Side-chain swaps in a minibinder against nucleoside 2-deoxyribosyltransferase

The binder covered a patch of nucleoside 2-deoxyribosyltransferase formed by two helices, a strand, nearby loops and the start of the chain, where greasy side chains lay among charges and backbone groups. The 91-residue binder met this surface with its second and third helices. All structures and outcomes here were computed, not measured.

Target sequence: MTLRLYLAGPDVFRPESIAHGEALKALCAEFGFIGLYPLDNAIAPQADGPATAEEIYRQNIALIDLADAVLANVADFRGHEPDSGTCFEIGYAIARGKDVWCYHVPAAPLLAQVPNTNGNDADGWAVEDFGLPRNLMIACSCHLVVGDARACLERMRVHYA

Starting binder sequence: GKLSKKELAKVRKEVKKLRKEFDDVLKEFLEAGGDPNDKYLKDLAKEVKELEKKLKKALKKNEEKEKIYKLYNQMYMVVKNAKAYSNAKRQ

Predicted complex (target, then binder):
């Protein structure tokens, strides 16, 4: 069976999200993987926005359950943190015993990424200072790749060979 | 739960449509000069055939709808990836 990768990330919010998904799946295929892209799911018409969101949630969970591993885009999204939906999916995948591979991981530790004075941000909150490039819950549970999806897939191909 | 007789007939039609979609992807790939020995598409063809066999069996036995939908989703995703791959190779 060809290994299946759940394609997590804020990529679904891109203006060209469908074309981007096609490119990601083609890239996965180049390395011998199947990409499970969330926007490929068919969503039957729902009564309202919240009902639609619930169906998307259930379908994404089902795709993570189907996956052998997760390929997660953890680039900054609307701040100095990855997309919160992606973080939730990572946590779920880890709980289900899935390997998670993060790409677009910054090279610098969080203290160098987040504006701060003596380790405190503008609101007075402490900036995490463990020398890690992402929040410790992600950095300690996932494979971390500085680089794009291709760089990450290169690492994954070696790992699963 | 179990699928109704009407729902089973609908899923059978969708499985036939999905198989045809995969066969068309292979046909178009080859007509565009694609390698008939392409490893990725050969591997996906084996998976489609195996998933279709399992799905037809599950439908005949009217197994739990969750299992039937899971098998269908697996086949659906293989076909989607075959299409993305073929399009990328032709572009």

Each variant was made from the current lead, initially the starting binder, and compared with it. Swaps are always in the binder, and the residues they touch are the target's. Because swaps came in groups, none could be judged alone.

The first variant was p.Tyr40Phe + p.Gln74Met. In the binder's second helix, Tyr40 lay against the target's Ala29 and Gly32 and hydrogen-bonded to the Phe33 backbone; in the third, Gln74 touched Leu66. Predicted binding was greatly diminished. The binder shifted, bringing Phe40 to Pro15 and Met74 to Ile18 and Leu39. Losing the tyrosine hydroxyl may have loosened an anchor in this setting.

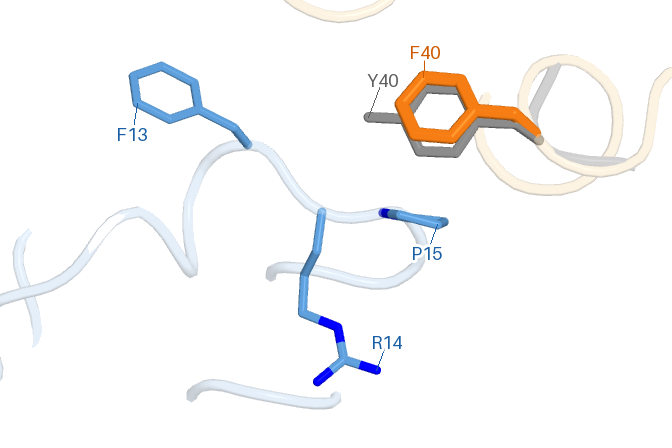
The p.Tyr40Phe swap near the target's Phe13, Arg14 and Pro15, with the old binder laid onto the new pose, the old side chain gray, the new one orange and target residues blue. The close-ups each come from a single predicted structure, whose polar contacts are dashed; a bond that most other predictions lack is treated as absent in the text.

Next came p.Glu47Asp + p.Asn81Ser. Glu47, in the second helix, touched Met1 and hydrogen-bonded to Thr2, including its backbone. Asn81, in the third, met Lys25, Ile34 and Gly35, bonding to the Gly35 backbone. In the model, the pair left the binder worse at binding. The pose moved, Asp47 only grazed Glu16, Ser81 brushed Val12 and Phe13, and the binder's Lys80 left the target's Asp40. Shortening both polar anchors may have left too little to hold this design in place.

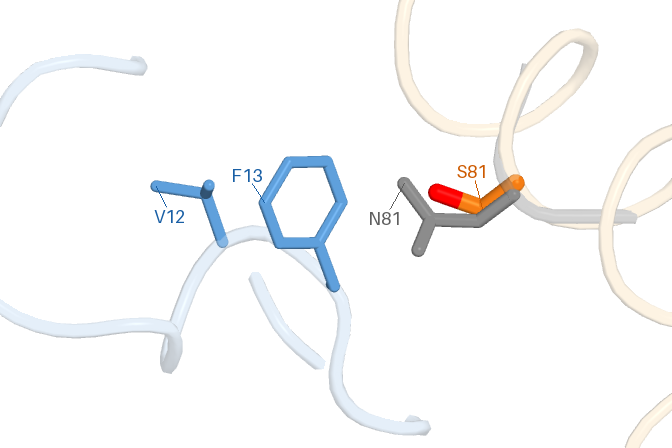
The p.Asn81Ser swap near the target's Val12 and Phe13, with the old binder laid onto the new pose.

With p.Glu47His + p.Gln74Ile, the residues replaced were the glutamate bonded to Thr2 and the glutamine beside Leu66. The computed result was much weaker binding. Ile74 still met Leu66, now joined by the binder's Asn73, but His47 kept only the Met1 contact. The lost hydrogen bonds to Thr2 were a plausible cause.

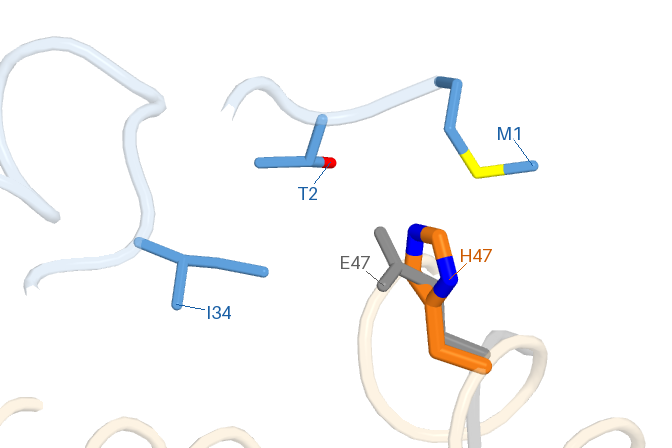
The p.Glu47His swap beside the target's Met1, Thr2 and Ile34.

The variant p.Gln74Met + p.Val78Thr changed two third-helix residues, one touching Leu66 and the other scarcely reaching Ile34. The prediction was that binding improved, and this became the current lead. Met74 rested against Leu66, Thr78 hydrogen-bonded to Arg4, and the binder's Glu47 gained a salt bridge to that arginine. Methionine suits a greasy leucine, while threonine offers a hydroxyl in about the space of valine, so either may have helped.

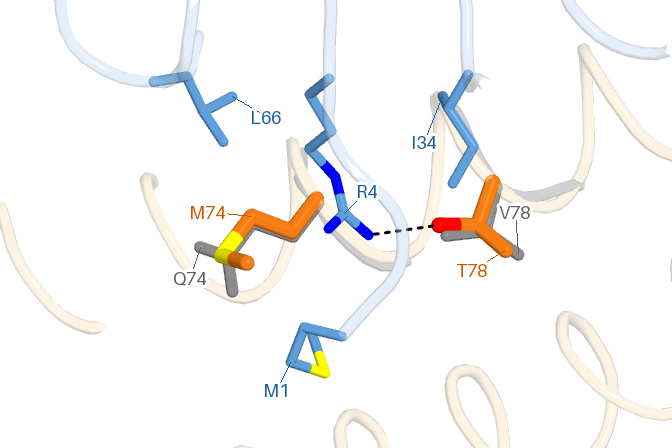
The p.Gln74Met and p.Val78Thr swaps among the target's Met1, Arg4, Ile34 and Leu66.

In p.Glu47Ser + p.Met77Asn, the outgoing glutamate held Met1, Thr2 and Arg4, and the third-helix methionine spanned the target's Leu36, Asp40 and Leu63. This variant was predicted to engage the target far less strongly than the current lead. Ser47 made no lasting contact, and Asn77 reached only Leu36. Serine was probably too short, and asparagine too short and polar to cover the leucines.

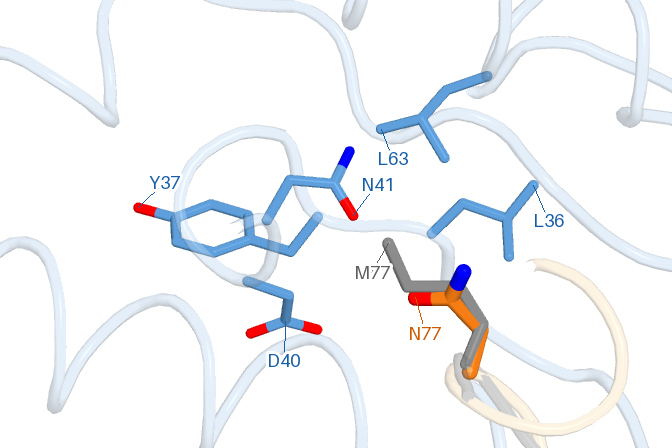
The p.Met77Asn swap near the target's Leu36, Asp40 and Leu63.

Then came p.Asp43Ala + p.Asn73Arg. Asp43, in the second helix, grazed Thr2, and Asn73, in the third, touched Leu66. The modelled effect on binding was favorable, and both swaps joined the current lead. Ala43 remained marginal, whereas Arg73 lay along Ala62, Leu63 and Leu66 and hydrogen-bonded to Gln59. Arginine seemed the likelier contributor, since its long stem could cover the greasy helix face while its tip found a polar partner.

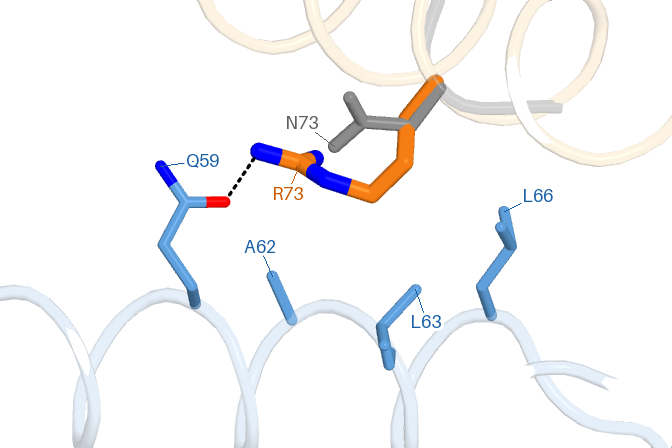
The p.Asn73Arg swap beside the target's Gln59, Ala62, Leu63 and Leu66.

The combination p.Tyr40Phe + p.Glu47Asp + p.Asn81Ser revisited the tyrosine bonded to Phe33, the glutamate holding Met1, Thr2 and Arg4, and the asparagine bonded to Gly35. Predicted binding was enhanced, and all three were carried into the current lead. Phe40 lay against Ala29, Gly32 and Phe33, Asp47 kept its Thr2 bonds without the salt bridge, and Ser81 touched only Ile34. The binder's Leu44 gained Thr2 and its Thr78 gained Ile34, suggesting a closer fit. The same swaps had featured in setbacks earlier; perhaps the strengthened third helix now held the pose.

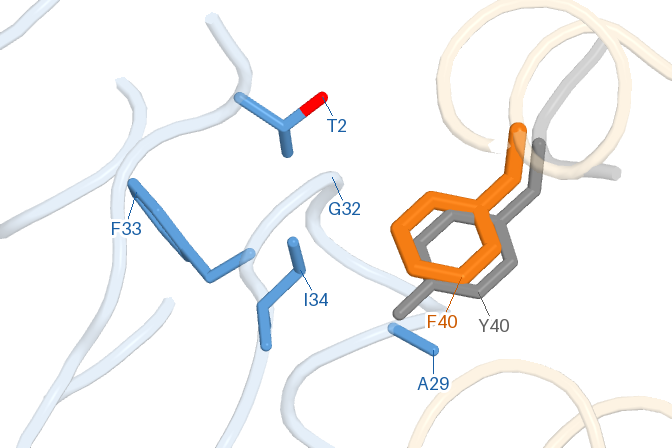
The p.Tyr40Phe swap beside the target's Ala29, Gly32 and Phe33.

In p.Phe40Val + p.Ala84Asn, the ring over Ala29, Gly32 and Phe33 was exchanged along with a third-helix alanine that faced Glu22 and Lys25. The model left this binder far worse at binding. No reliable placement emerged, so there were no contacts to explain the loss. Valine may have covered too little, or asparagine may have crowded the target's helix.

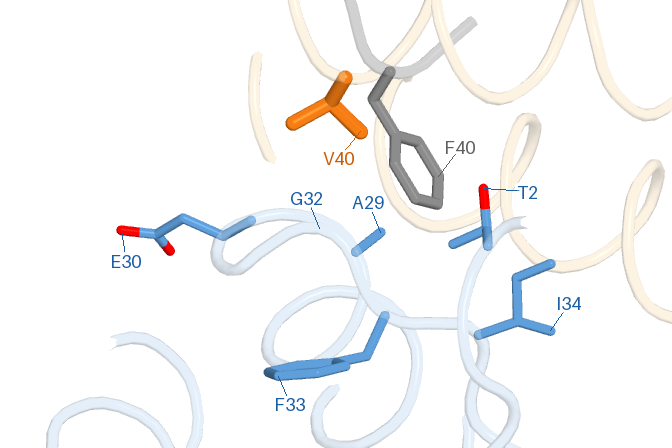
The p.Phe40Val swap near the target's Ala29, Gly32 and Phe33.

The pair p.Ala32Asp + p.Phe40Asp altered a first-helix alanine with no lasting target contact and the same ring beside Ala29. Much weaker binding was computed. The binder's Asp32 stayed clear of the target, while its Asp40 ended up at Pro15 in a shifted pose, and its Leu44, Arg73 and Ser81 each lost a contact. A charged carboxylate was probably a poor match for the ring's site of small side chains and backbone.

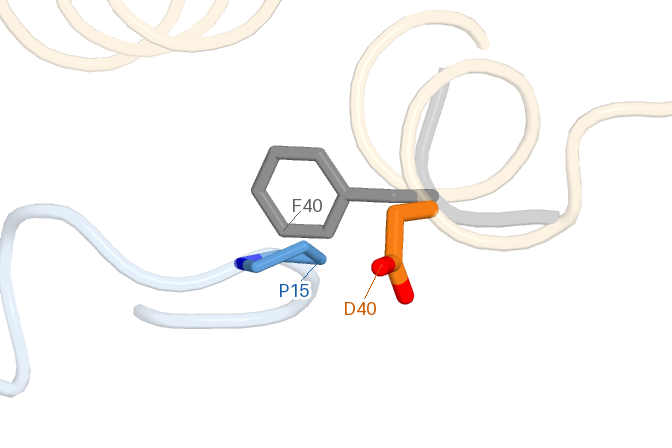
The p.Phe40Asp swap near the target's Pro15, with the old binder laid onto the new pose.

With p.Phe40Ser + p.Asp47Gly + p.Ser81Val, the contacts in question were at Ala29, Gly32 and Phe33, at Met1 and Thr2, and at Ile34, respectively. Binding deteriorated sharply in the prediction. The binder took a different pose, with Ser40 at Pro15, Val81 at Phe13 and Gly47 without a steady partner. Removing the ring and the Thr2 bonds together probably stripped the second helix of its grip.

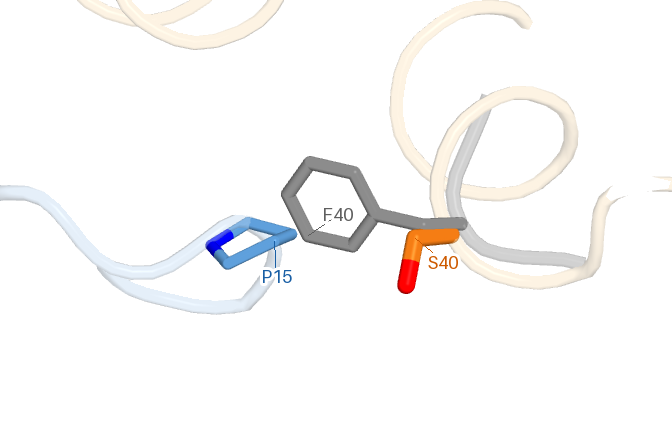
The p.Phe40Ser swap near the target's Pro15, with the old binder laid onto the new pose.

The variant p.Leu44Phe + p.Arg73Lys replaced a second-helix leucine touching Thr2 and Ile34 and the arginine running from Gln59 to Leu66. It was expected to bind far less strongly than the current lead. Phe44 met Ala29 and Ile34, and Lys73 bonded to Asn41 and Gln59 and kept both leucines but lost Ala62. The binder's Phe40 traded Phe33 for Glu30, and its Ser81 left Ile34. The bulkier residue at 44 may have displaced its neighbors, though lysine could share the blame.

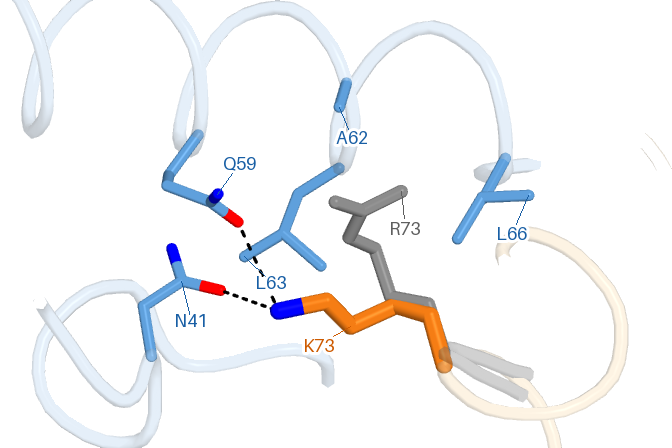
The p.Arg73Lys swap among the target's Asn41, Gln59, Ala62, Leu63 and Leu66.

In p.Arg73Thr + p.Ser81Phe, that arginine at Gln59 changed together with the serine touching Ile34. The predicted effect was strongly unfavorable. Thr73 reached only Leu66, while Phe81 spread over Lys25, Ala29, Ile34 and Gly35. The binder's Asp47 gained a salt bridge to Arg4, but its Leu44 lost Thr2 and its Thr78 lost Ile34. The new contacts apparently could not offset arginine's lost reach, and the ring may itself have disturbed the fit.

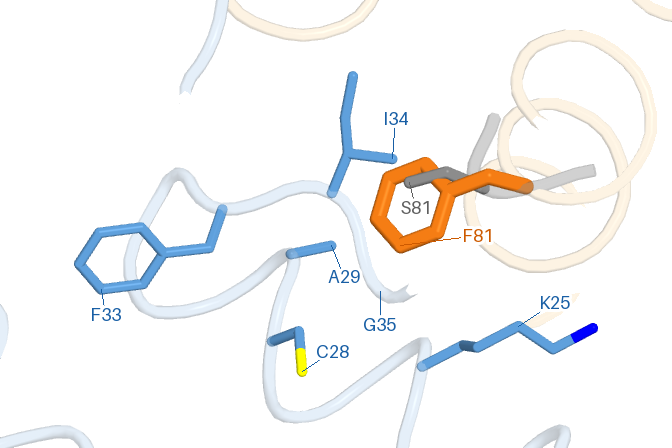
The p.Ser81Phe swap beside the target's Lys25, Ala29, Ile34 and Gly35.

Next, p.Phe40Ser + p.Leu51Ala trimmed the ring beside Ala29 and a second-helix leucine resting on Met1. Modelled binding was diminished. Ser40 hydrogen-bonded to the Ala29 backbone, and Ala51 lost touch with the target. The binder's Glu50 and Met74 picked up Met1, but its Leu44, Arg73 and Ser81 each gave up a contact. The new bond probably did not repay the lost nonpolar coverage.

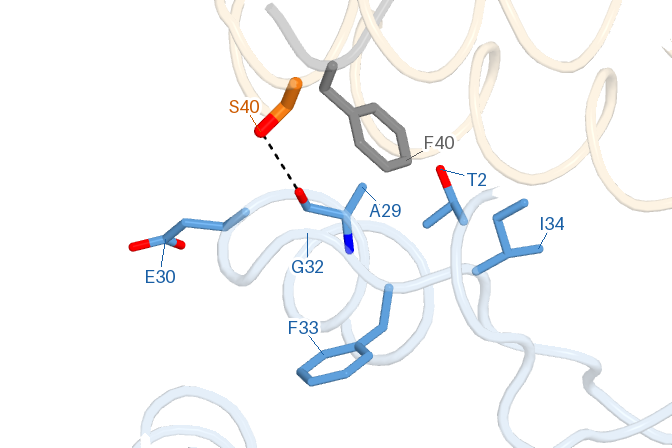
The p.Phe40Ser swap beside the target's Ala29, Gly32 and Phe33.

The pair p.Met77Glu + p.Ser81Asn changed the methionine across the target's Leu36, Asp40 and Leu63 and the serine at Ile34. In the model, the binder became worse at binding. Asn81 recovered its Gly35 backbone bond. Glu77 kept the leucines but lost the target's Asp40, as did the backbone bond from the binder's Tyr76. A negative charge among leucines and near an aspartate was the likely liability.

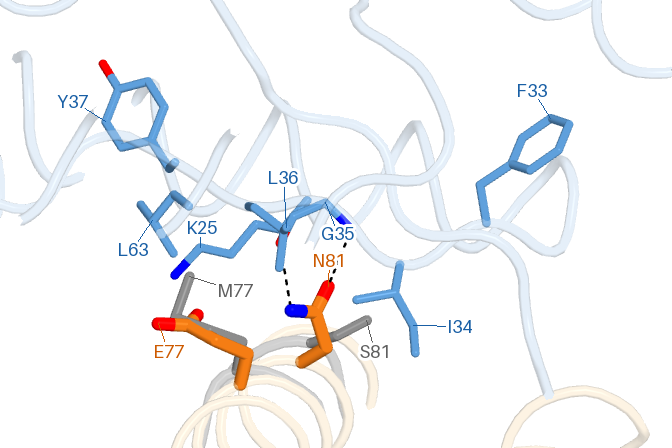
The p.Met77Glu and p.Ser81Asn swaps near the target's Lys25, Ile34, Gly35, Leu36 and Leu63.

With p.Asp47Glu + p.Arg73Ala, the outgoing residues were the aspartate at Met1 and Thr2 and the arginine spanning Gln59 to Leu66. The computation gave much weaker binding. Glu47 kept the Thr2 bonds and regained the Arg4 salt bridge, while Ala73 merely brushed Leu66. Since glutamate had served in earlier leads, the missing arginine was the more likely cause.

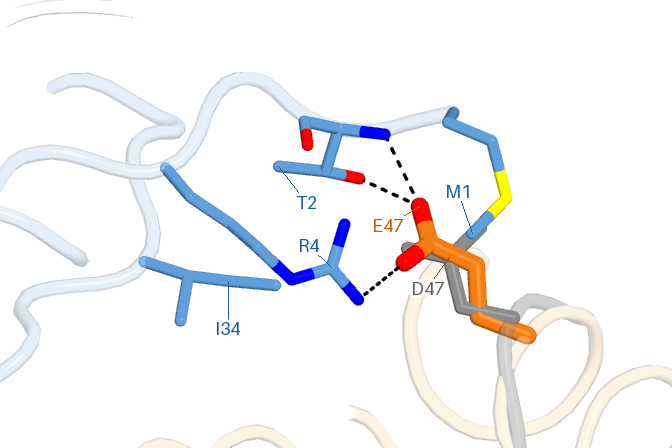
The p.Asp47Glu swap beside the target's Met1, Thr2 and Arg4.

The combination p.Phe40Trp + p.Leu51His + p.Arg73Leu altered residues that touched Ala29, Gly32 and Phe33, Met1, and the Gln59 helix, respectively. Predicted binding deteriorated greatly. The binder could not be placed with confidence, so contacts offered no explanation. Tryptophan may have been too large, histidine is more polar than leucine, and a leucine at 73 could not hydrogen-bond to Gln59 through its side chain.

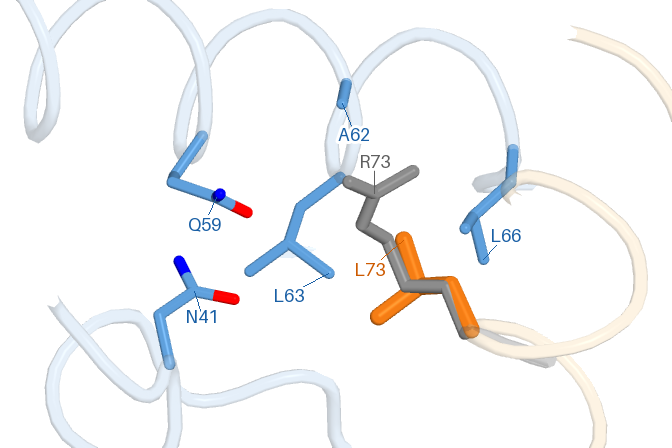
The p.Arg73Leu swap near the target's Gln59, Ala62, Leu63 and Leu66, with the variant laid onto the earlier design's pose.

In p.Phe40Met + p.Leu51Met, methionines replaced the ring over Ala29, Gly32 and Phe33 and the leucine on Met1. This variant was predicted to engage the target less strongly than the current lead. Met51 retained the target's Met1, but Met40 reached only Ala29 and Gly32, and the binder's Leu44 lost Thr2. A flexible chain probably covered this site less well than a flat ring.

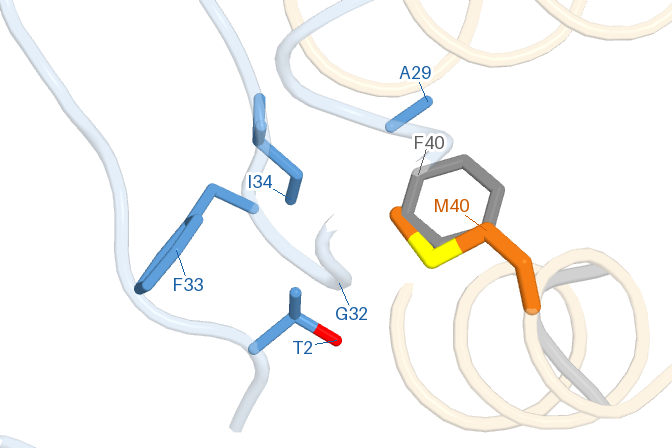
The p.Phe40Met swap beside the target's Ala29, Gly32 and Phe33.

The best design overall carried p.Tyr40Phe + p.Asp43Ala + p.Glu47Asp + p.Asn73Arg + p.Gln74Met + p.Val78Thr + p.Asn81Ser. Its interface was modelled with confidence, and its predicted binding was far better than the starting binder's.

Final binder sequence: GKLSKKELAKVRKEVKKLRKEFDDVLKEFLEAGGDPNDKFLKALAKDVKELEKKLKKALKKNEEKEKIYKLYRMMYMTVKSAKAYSNAKRQ

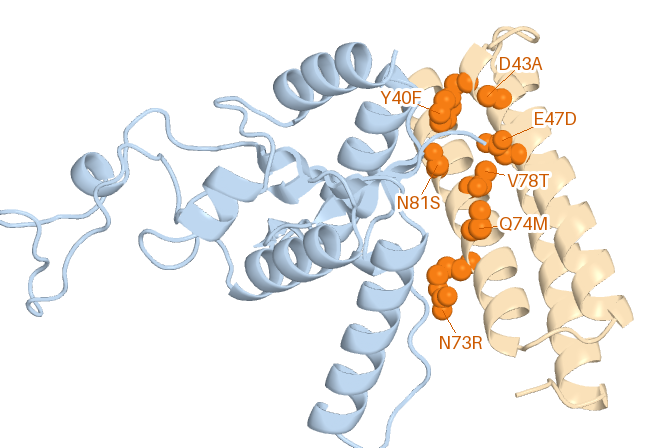
The whole final complex, with the target pale blue, the binder pale orange and side chains that differ from the start as orange spheres.

On the binder's second helix, the predictions favored phenylalanine at 40 over the target's Ala29, Gly32 and Phe33, leucines at 44 and 51 against Ile34 and Met1, and an acidic residue at 47 bonded to Thr2. A salt bridge to Arg4 appeared optional.

On the third helix, they favored arginine at 73 stretching from Leu66 to Gln59, methionine at 74 on Leu66, methionine at 77 across Leu36 and Leu63, and small threonine and serine at 78 and 81 beside Ile34. The binder's Tyr76 and Lys80 met the target's Asp40, while its Ala84 and Tyr85 met the helix from Glu22 to Ala29; of these, only 84 was varied.

With the caution that swaps were never isolated, the predictions argued against small, charged or oversized residues at 40, shorter ones at 73, polar ones at 77, added bulk at 44 or 81, and losing the acid at 47. They favored trimming the polar anchors at 40, 47 and 81 only as a group, in a design whose third helix already had a firmer modelled hold.